# Swapping nanobody side chains against an ABM domain

The nanobody covers a patch of an ABM domain-containing protein from Alphaproteobacteria where a helical stretch leads through a proline-bearing loop into a strand. This surface mixes nonpolar side chains, charged groups and accessible backbone.

Target sequence: MAIMMISDVAGQSVEGYERVLETVQPHYADAQGFLMHSAHATEGGWRIVEVWESREDAGRFFAQHVAPNLPKGIQPKARFESLHTLVRR

Starting nanobody: QVQLQESGGGLVQAGGSLRLSCAASGRTISDFSLGWFRQAPGKEREFVATIFGEKGITYYTDSVKGRFTISRDNAKNTVYLQMNSLKPDDTAVYYCAAFEFNFTEDDFRFAGDYWGQGTQVTVSS

Modelled complex:
Amino acid sequence: MAIMMISDVAGQSVEGYERVLETVQPHYADAQGFLMHSAHATEGGWRIVEVWESREDAGRFFAQHVAPNLPKGIQPKARFESLHTLVRR
Amino acid sequence: QVQLQESGGGLVQAGGSLRLSCAASGRTISDFSLGWFRQAPGKEREFVATIFGEKGITYYTDSVKGRFTISRDNAKNTVYLQMNSLKPDDTAVYYCAAFEFNFTEDDFRFAGDYWGQGTQVTVSS
Repeated sequence: MAIMMISDVAGQSVEGYERVLETVQPHYADAQGFLMHSAHATEGGWRIVEVWESREDAGRFFAQHVAPNLPKGIQPKARFESLHTLVRR
Repeated sequence: QVQLQESGGGLVQAGGSLRLSCAASGRTISDFSLGWFRQAPGKEREFVATIFGEKGITYYTDSVKGRFTISRDNAKNTVYLQMNSLKPDDTAVYYCAAFEFNFTEDDFRFAGDYWGQGTQVTVSS
């Protein structure tokens, strides 16, 4: 059953998000359990919404690729929600 | 605050083996997820291996699976990378890193990272 990971990244800028994405994006194609990545600006920073087959898969990818490349002082908070339904093209 | 110091690098012929050590001080390694990263000249730093969580679940980049083994010794506060069947493409500076996560039932927060100074591994053909 797929899960949604919602990360709130306080203080992140569009430039900061794009730099991290540039580094991380090539790894999504081979990431175990990866289904979708989306992101948008918020009043306080950026919000990332991803869909994974498991929270273990999402956590692994975050530790392997995201955390090592975050700007200093940027400390995302993430929560997981189970998806009842996922429809993809 | 944790301080990390790598050792065990050097020059080795292709097909050979090395064991890297990462000694931690200031805090216990059990407080962290731990990993090895490497950076070859002119390339971005890349993930090599991690030992994650209290259960010690390991993950490896595809190019080192079956050849490298990450392990830890909590009594010595040290993390290891056993590197076998080394190839010239493994030539890089190897960094130890510690990642601090704060977990709750359905949430996590990334609290920061700590890095060693690196140790050079050179694999000759």

At the start, the binder's CDR3 loop pairs its backbone with target Pro76, Ala78 and Phe80 and gathers phenylalanines around target Phe62. Binder framework residues Phe37, Arg45 and Trp115 meet target Pro68.

All structures here are predicted, and each outcome comes from comparing modelled interfaces, not from measurement. Every round modifies the template, meaning the best design so far.

## Round 1: Ile57Lys, Phe108Met, Asp113Asn

Q: What do Ile57Lys in CDR2 and Phe108Met and Asp113Asn in CDR3 do together?

A: Predicted affinity increases greatly, and this design becomes the template. Where Ile57 only grazes target Glu56, Lys57 forms a salt bridge. Met108 keeps the phenylalanine's contacts with target Phe62 and Phe80 and its backbone bond to Ala78, but gives up packing against Met5 and Ala78. Neutral Asn113 hydrogen-bonds to the backbone of target Ala67, which Asp113 hardly reaches. This round cannot apportion the credit.

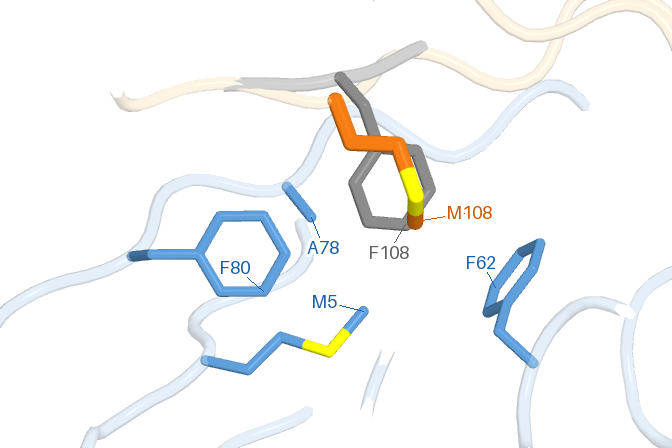
Phe108Met is shown with the old side chain gray, the new one orange, and target Met5, Phe62, Ala78 and Phe80 blue. These views use one predicted model apiece and draw its polar contacts as dashes; the description keeps to bonds found in a majority of the models.

## Round 2: Phe52Met, Asp106Trp, Ala111His

Q: How does Phe52Met in CDR2 fare alongside Asp106Trp and Ala111His in CDR3?

A: Predicted affinity is essentially unchanged, so the template stays. Met52 still meets target Arg60 and Ala63 but loses Gly59. Positions 106 and 111 keep their hydrogen bonds to target Phe80 and Gln75. These use the binder's backbone, which may explain why larger side chains are tolerated.

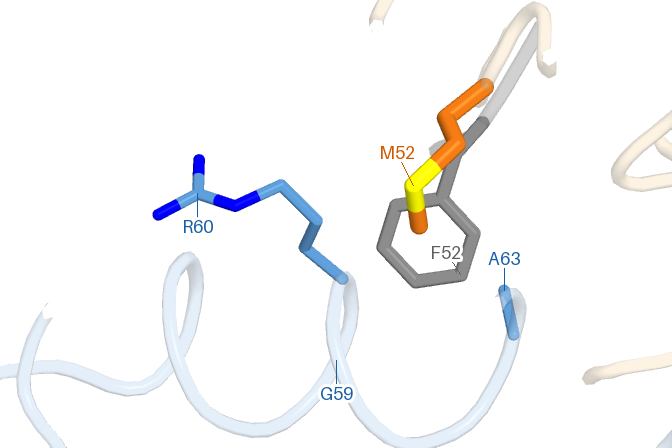
Phe52Met appears beside target Gly59, Arg60 and Ala63.

## Round 3: Phe52Glu, Phe99Tyr, Phe101Tyr

Q: What follows from Phe52Glu with the CDR3 swaps Phe99Tyr and Phe101Tyr?

A: The modelled interface deteriorates sharply. Glu52 loses the ring's contacts with target Gly59, Arg60 and Ala63, while Tyr99 loses target Ala67 and Tyr101 loses target Phe62. Each swap adds polarity where a nonpolar ring rests on the target, a plausible shared cost.

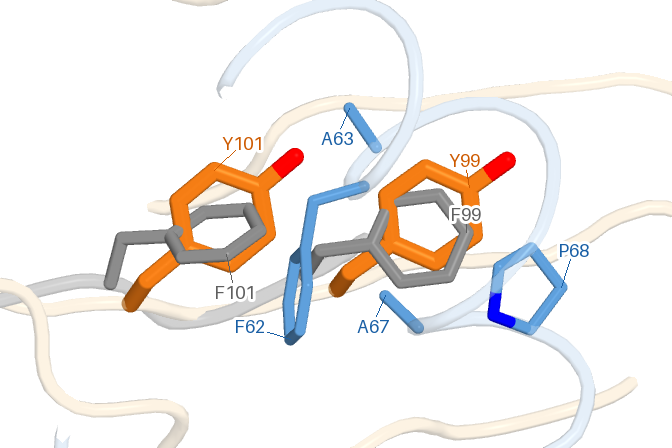
Phe99Tyr and Phe101Tyr appear with target Phe62, Ala63, Ala67 and Pro68.

## Round 4: Phe99Ile

Q: What does Phe99Ile do alone?

A: It is expected to reduce affinity. Phe99 spans target Ala67 and Pro68, whereas Ile99 meets only Ala67. Binder Met108 also loses target Phe62, though new contacts appear elsewhere. A short, branched side chain probably cannot replace a flat ring against proline.

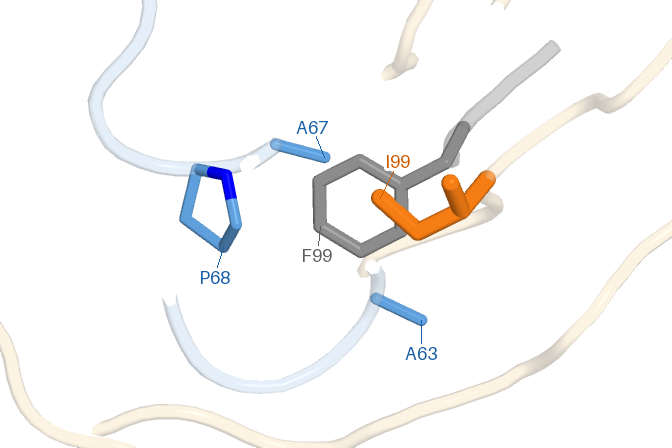
Phe99Ile is drawn near target Ala63, Ala67 and Pro68.

## Round 5: Phe101Lys, Phe103Gly, Phe110Met

Q: What happens with Phe101Lys, Phe103Gly and Phe110Met, all in CDR3?

A: The combination is computed to be strongly unfavorable. In the template, Phe101 and Phe110 both lie against target Phe62, while Phe103 just brushes target Arg55. The variant cannot be placed reliably on the target, so its contacts are unknown. Lost aromatic packing is a possible cause.

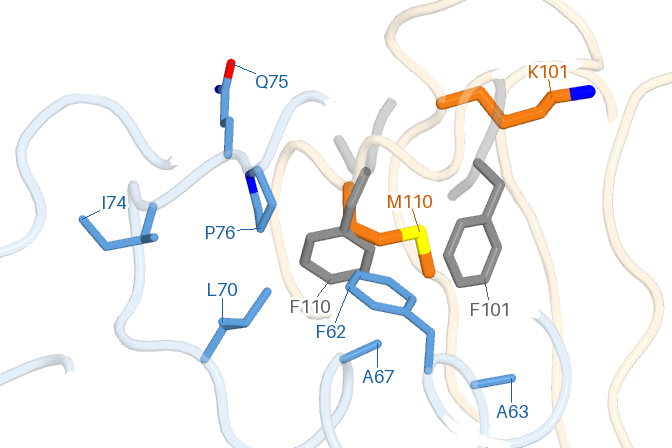
Phe110Met and Phe101Lys are shown with target residues including Phe62, Ala63, Leu70 and Pro76.

## Round 6: Asp107Thr

Q: How does the design respond to Asp107Thr in CDR3?

A: The modelled interface improves, and Thr107 joins the template. It keeps the aspartate's backbone hydrogen bond to target Arg55 and adds packing against target Arg79. Threonine's methyl group may suit the hydrocarbon part of arginine: a positive target residue need not call for an acidic partner.

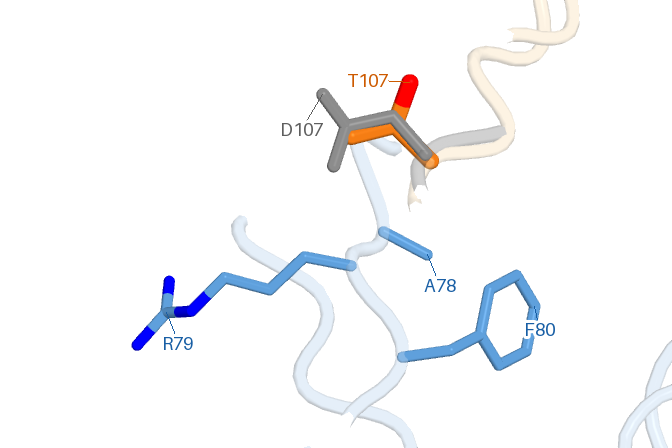
Asp107Thr appears beside target Ala78, Arg79 and Phe80.

## Round 7: Asn113Val

Q: What is the effect of Asn113Val?

A: Predicted affinity decreases. Asn113 now hydrogen-bonds to the backbone of target Ala67 and Leu70, while valine, with no polar side-chain group, makes no lasting contact. Binder Phe52, Phe99 and Phe101 also lose some packing as new framework contacts appear, suggesting that the amide helps position the binder.

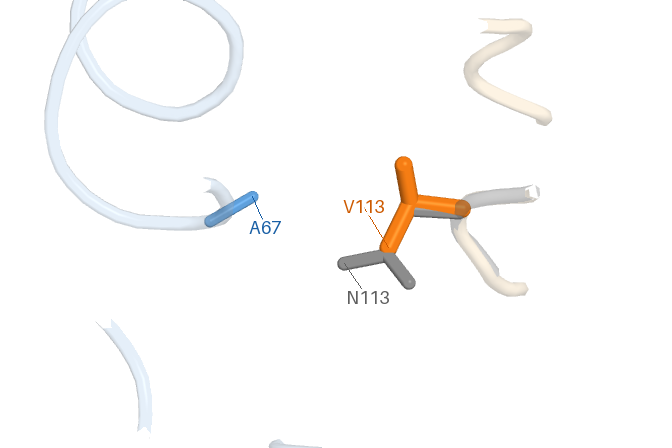
Asn113Val is shown near target Ala67, with the old binder overlaid on the new pose.

## Round 8: Asp106Asn

Q: What comes of removing a charge through Asp106Asn?

A: The swap is computed to be about neutral and is not retained. Either residue pairs its backbone with that of target Phe80, so the charge seems to matter little.

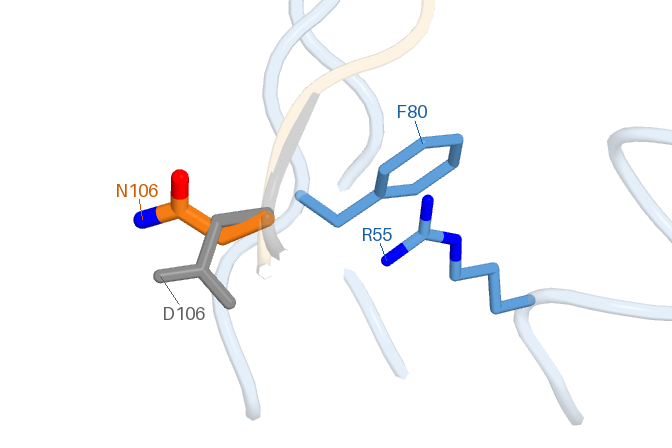
Asp106Asn is drawn with target Arg55 and Phe80.

## Round 9: Arg109Asn

Q: How does Arg109Asn in CDR3 fare?

A: It is expected to enhance affinity and enters the template. Arg109 rests against target Lys77, bringing positive charges close together. Asn109 keeps that packing and adds a hydrogen bond to the backbone of target Ala78, while binder Met108 gains target Gly59. Both reduced repulsion and the new bond probably contribute.

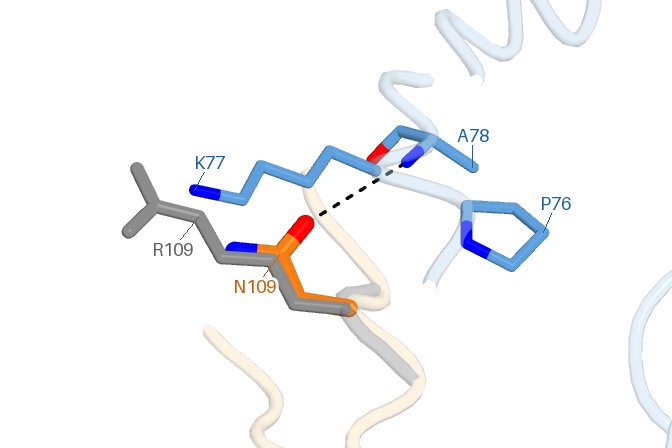
Arg109Asn appears alongside target Pro76, Lys77 and Ala78.

## Round 10: Phe99Tyr

Q: What does Phe99Tyr do by itself?

A: The modelled interface deteriorates. Tyrosine still covers target Ala67 and Pro68, but binder Asn113 loses its bond to target Leu70. The added hydroxyl may disturb the fit around this loop.

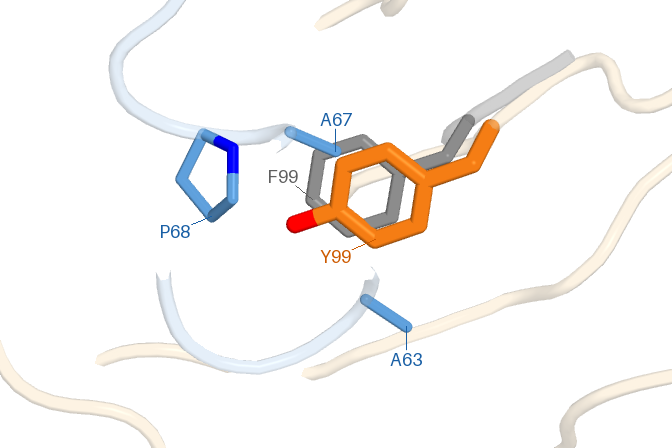
Phe99Tyr is shown beside target Ala63, Ala67 and Pro68.

## Round 11: Phe101Ile, Asp106Gln, Asn113Val

Q: What results from combining Phe101Ile, Asp106Gln and Asn113Val?

A: Predicted affinity decreases steeply. Ile101 retains contact with target Phe62, and Gln106 keeps the backbone bond to target Phe80. Val113, however, loses the asparagine's bonds to the target loop, and binder Thr107 and Asn109 lose theirs to target Arg55 and Ala78. Given round 7, valine likely accounts for part of the drop.

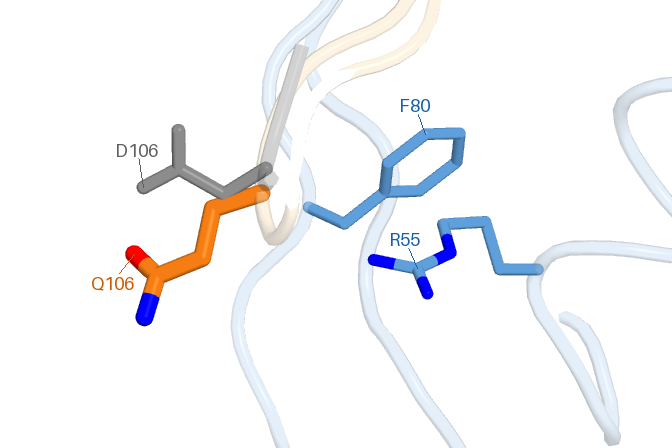
Asp106Gln appears with target Arg55 and Phe80.

## Round 12: Phe110Met

Q: What happens when Phe110Met is made alone?

A: It is expected to reduce affinity substantially. Met110 keeps the contacts with target Phe62, Ala67, Leu70 and Pro76 and even adds Gln75, while binder Asn113 loses its bond to target Leu70. These changes hardly explain so large an effect. A rigid ring may fill this nonpolar site better than a flexible chain.

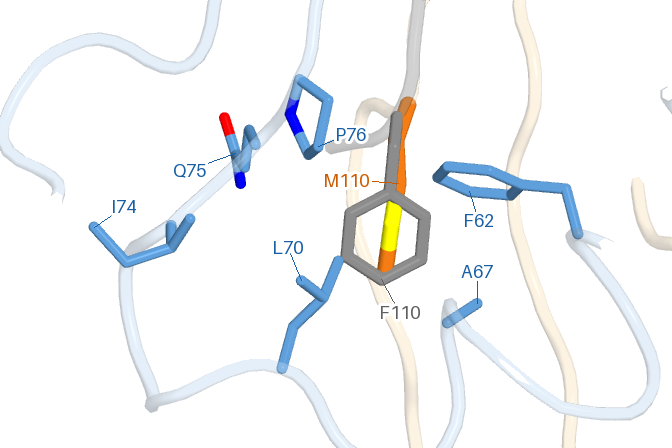
Phe110Met is drawn among target Phe62, Ala67, Leu70, Ile74, Gln75 and Pro76.

## Round 13: Met108Trp

Q: How does the template respond to Met108Trp?

A: The swap is computed to be unfavorable. Tryptophan newly reaches target Met5, Arg55 and Ala58 but loses Phe62. Its binder neighbors Thr107 and Asn109 lose their hydrogen bonds to target Arg55 and Ala78, suggesting that the bulky ring displaces this part of CDR3.

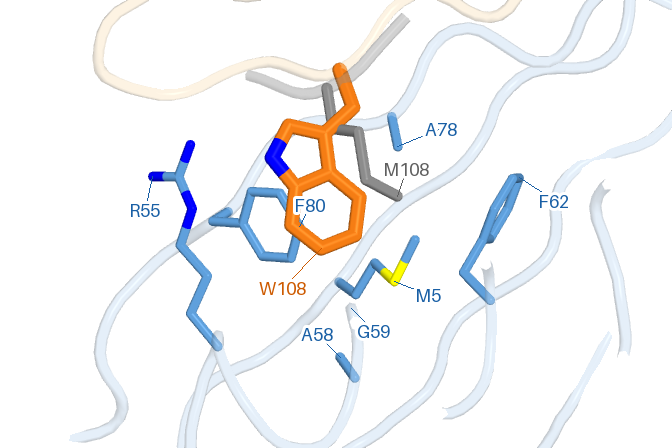
Met108Trp is shown with target residues including Met5, Arg55, Ala58, Phe62 and Phe80.

## Round 14: Phe99Trp

Q: What is the effect of Phe99Trp?

A: The modelled interface deteriorates severely. Unlike phenylalanine, Trp99 only skims target Ala67 and Pro68. Binder Arg45 and Asn113 lose their bonds to the backbone of target Pro68 and Leu70, respectively. The larger ring probably keeps the loop from settling against the binder.

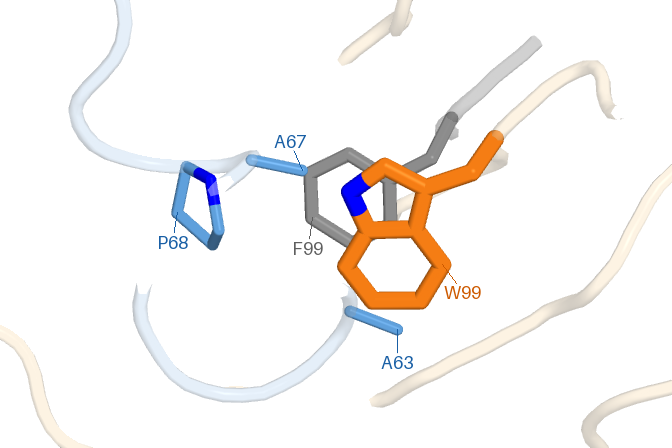
Phe99Trp appears near target Ala63, Ala67 and Pro68.

## Round 15: Phe99Met, Asp106Tyr, Thr107Tyr

Q: What do Phe99Met, Asp106Tyr and Thr107Tyr do together?

A: Predicted affinity decreases. Met99 trades target Ala67 for Ala63, and Tyr106 keeps its backbone pairing. Tyr107 loses the packing against target Arg79, while the backbone bonds from binder positions 104, 105 and 107 to target Arg55 disappear. New packing by binder Phe103 apparently fails to compensate, and no single swap can be blamed.

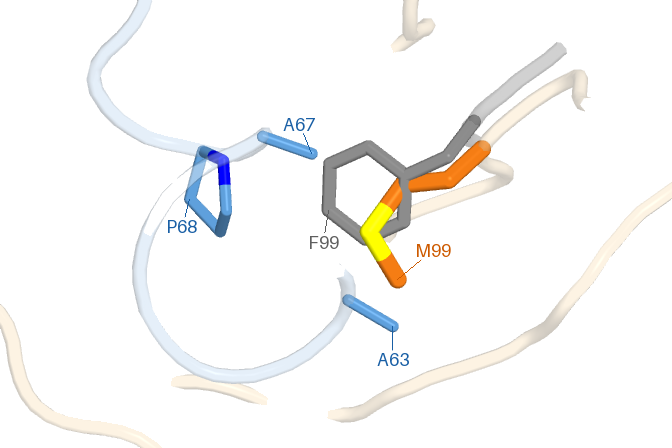
Phe99Met is drawn beside target Ala63, Ala67 and Pro68.

## Round 16: Thr50Trp, Asn109Ile, Phe110Leu

Q: How does Thr50Trp in CDR2 fare with Asn109Ile and Phe110Leu?

A: The set is computed to be highly unfavorable. No dependable arrangement of the complex emerges, so explanations are tentative. Thr50 has no stable target contact to lose, but isoleucine cannot reproduce Asn109's side-chain bond to target Ala78, and leucine removes the ring beside target Phe62.

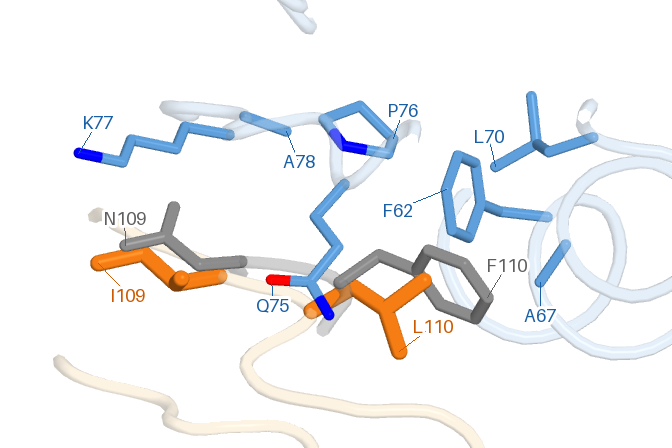
Phe110Leu and Asn109Ile appear with target residues including Phe62, Pro76, Lys77 and Ala78.

## Round 17: Tyr59Trp

Q: What follows from Tyr59Trp in CDR2?

A: Predicted affinity holds about level, and the template keeps tyrosine. Both rings lie against target Arg60. Tryptophan replaces the hydrogen bond to target Glu56 with packing, apparently an even exchange.

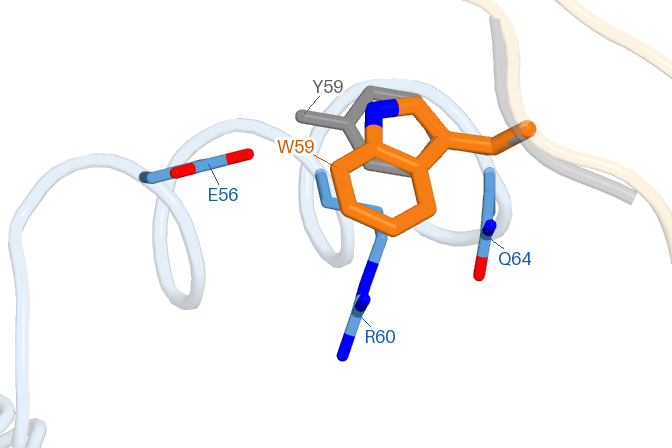
Tyr59Trp is shown with target Glu56, Arg60 and Gln64.

## Round 18: Met108Phe

Q: What happens when Met108Phe restores the starting residue?

A: A large decrease in predicted affinity follows. Phenylalanine regains packing against target Met5 and Ala78 but loses Gly59, and binder Thr107 loses target Arg79. This isolates methionine's value in the current template. As tryptophan also fares worse, the site seems to prefer a slim, flexible side chain.

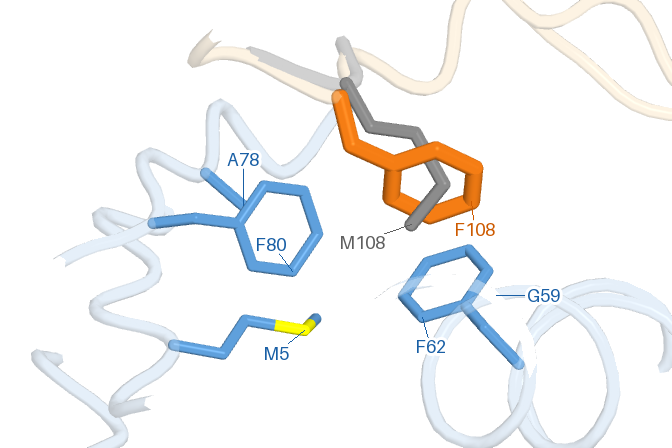
Met108Phe is drawn among target Met5, Gly59, Phe62, Ala78 and Phe80.

## The resulting design

The best design is the template from round 9, carrying Ile57Lys, Asp107Thr, Phe108Met, Arg109Asn and Asp113Asn. Its predicted affinity is far above that of the start, and its interface is modelled with confidence.

Final nanobody: QVQLQESGGGLVQAGGSLRLSCAASGRTISDFSLGWFRQAPGKEREFVATIFGEKGKTYYTDSVKGRFTISRDNAKNTVYLQMNSLKPDDTAVYYCAAFEFNFTEDTMNFAGNYWGQGTQVTVSS

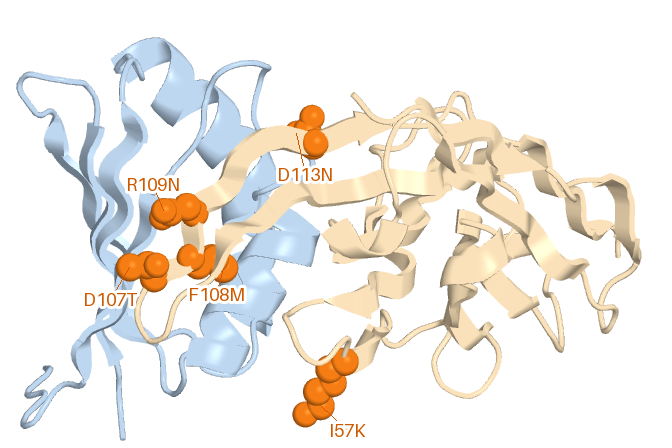
The whole complex shows the target in pale blue and the binder in pale orange, with side chains that differ from the start as orange spheres.

## What this target wants from a binder

The predictions favor a CDR3 that pairs its backbone with target Pro76, Ala78 and Phe80 and supplies well-fitted nonpolar side chains. They prefer phenylalanine at binder position 99, against target Ala67 and Pro68, and at 110, against target Phe62 and Leu70. At 108, beside target Gly59, Phe62 and Phe80, they prefer methionine to either ring tried.

Around this core, they favor small neutral polar residues: threonine at 107 against target Arg79, and asparagines at 109 and 113 to bond with target backbone. Binder Lys57 complements target Glu56, although that swap is never tested alone. Position 106 appears tolerant, and 59 accepts tyrosine or tryptophan. The framework contacts around target Pro68 persist, but those binder residues are never varied.

The predictions argue against arginine beside target Lys77, valine at 113, bulky rings at 108, and every replacement tried for Phe99 or Phe110. Touching more target residues does not by itself raise predicted affinity, especially when neighboring hydrogen bonds are lost.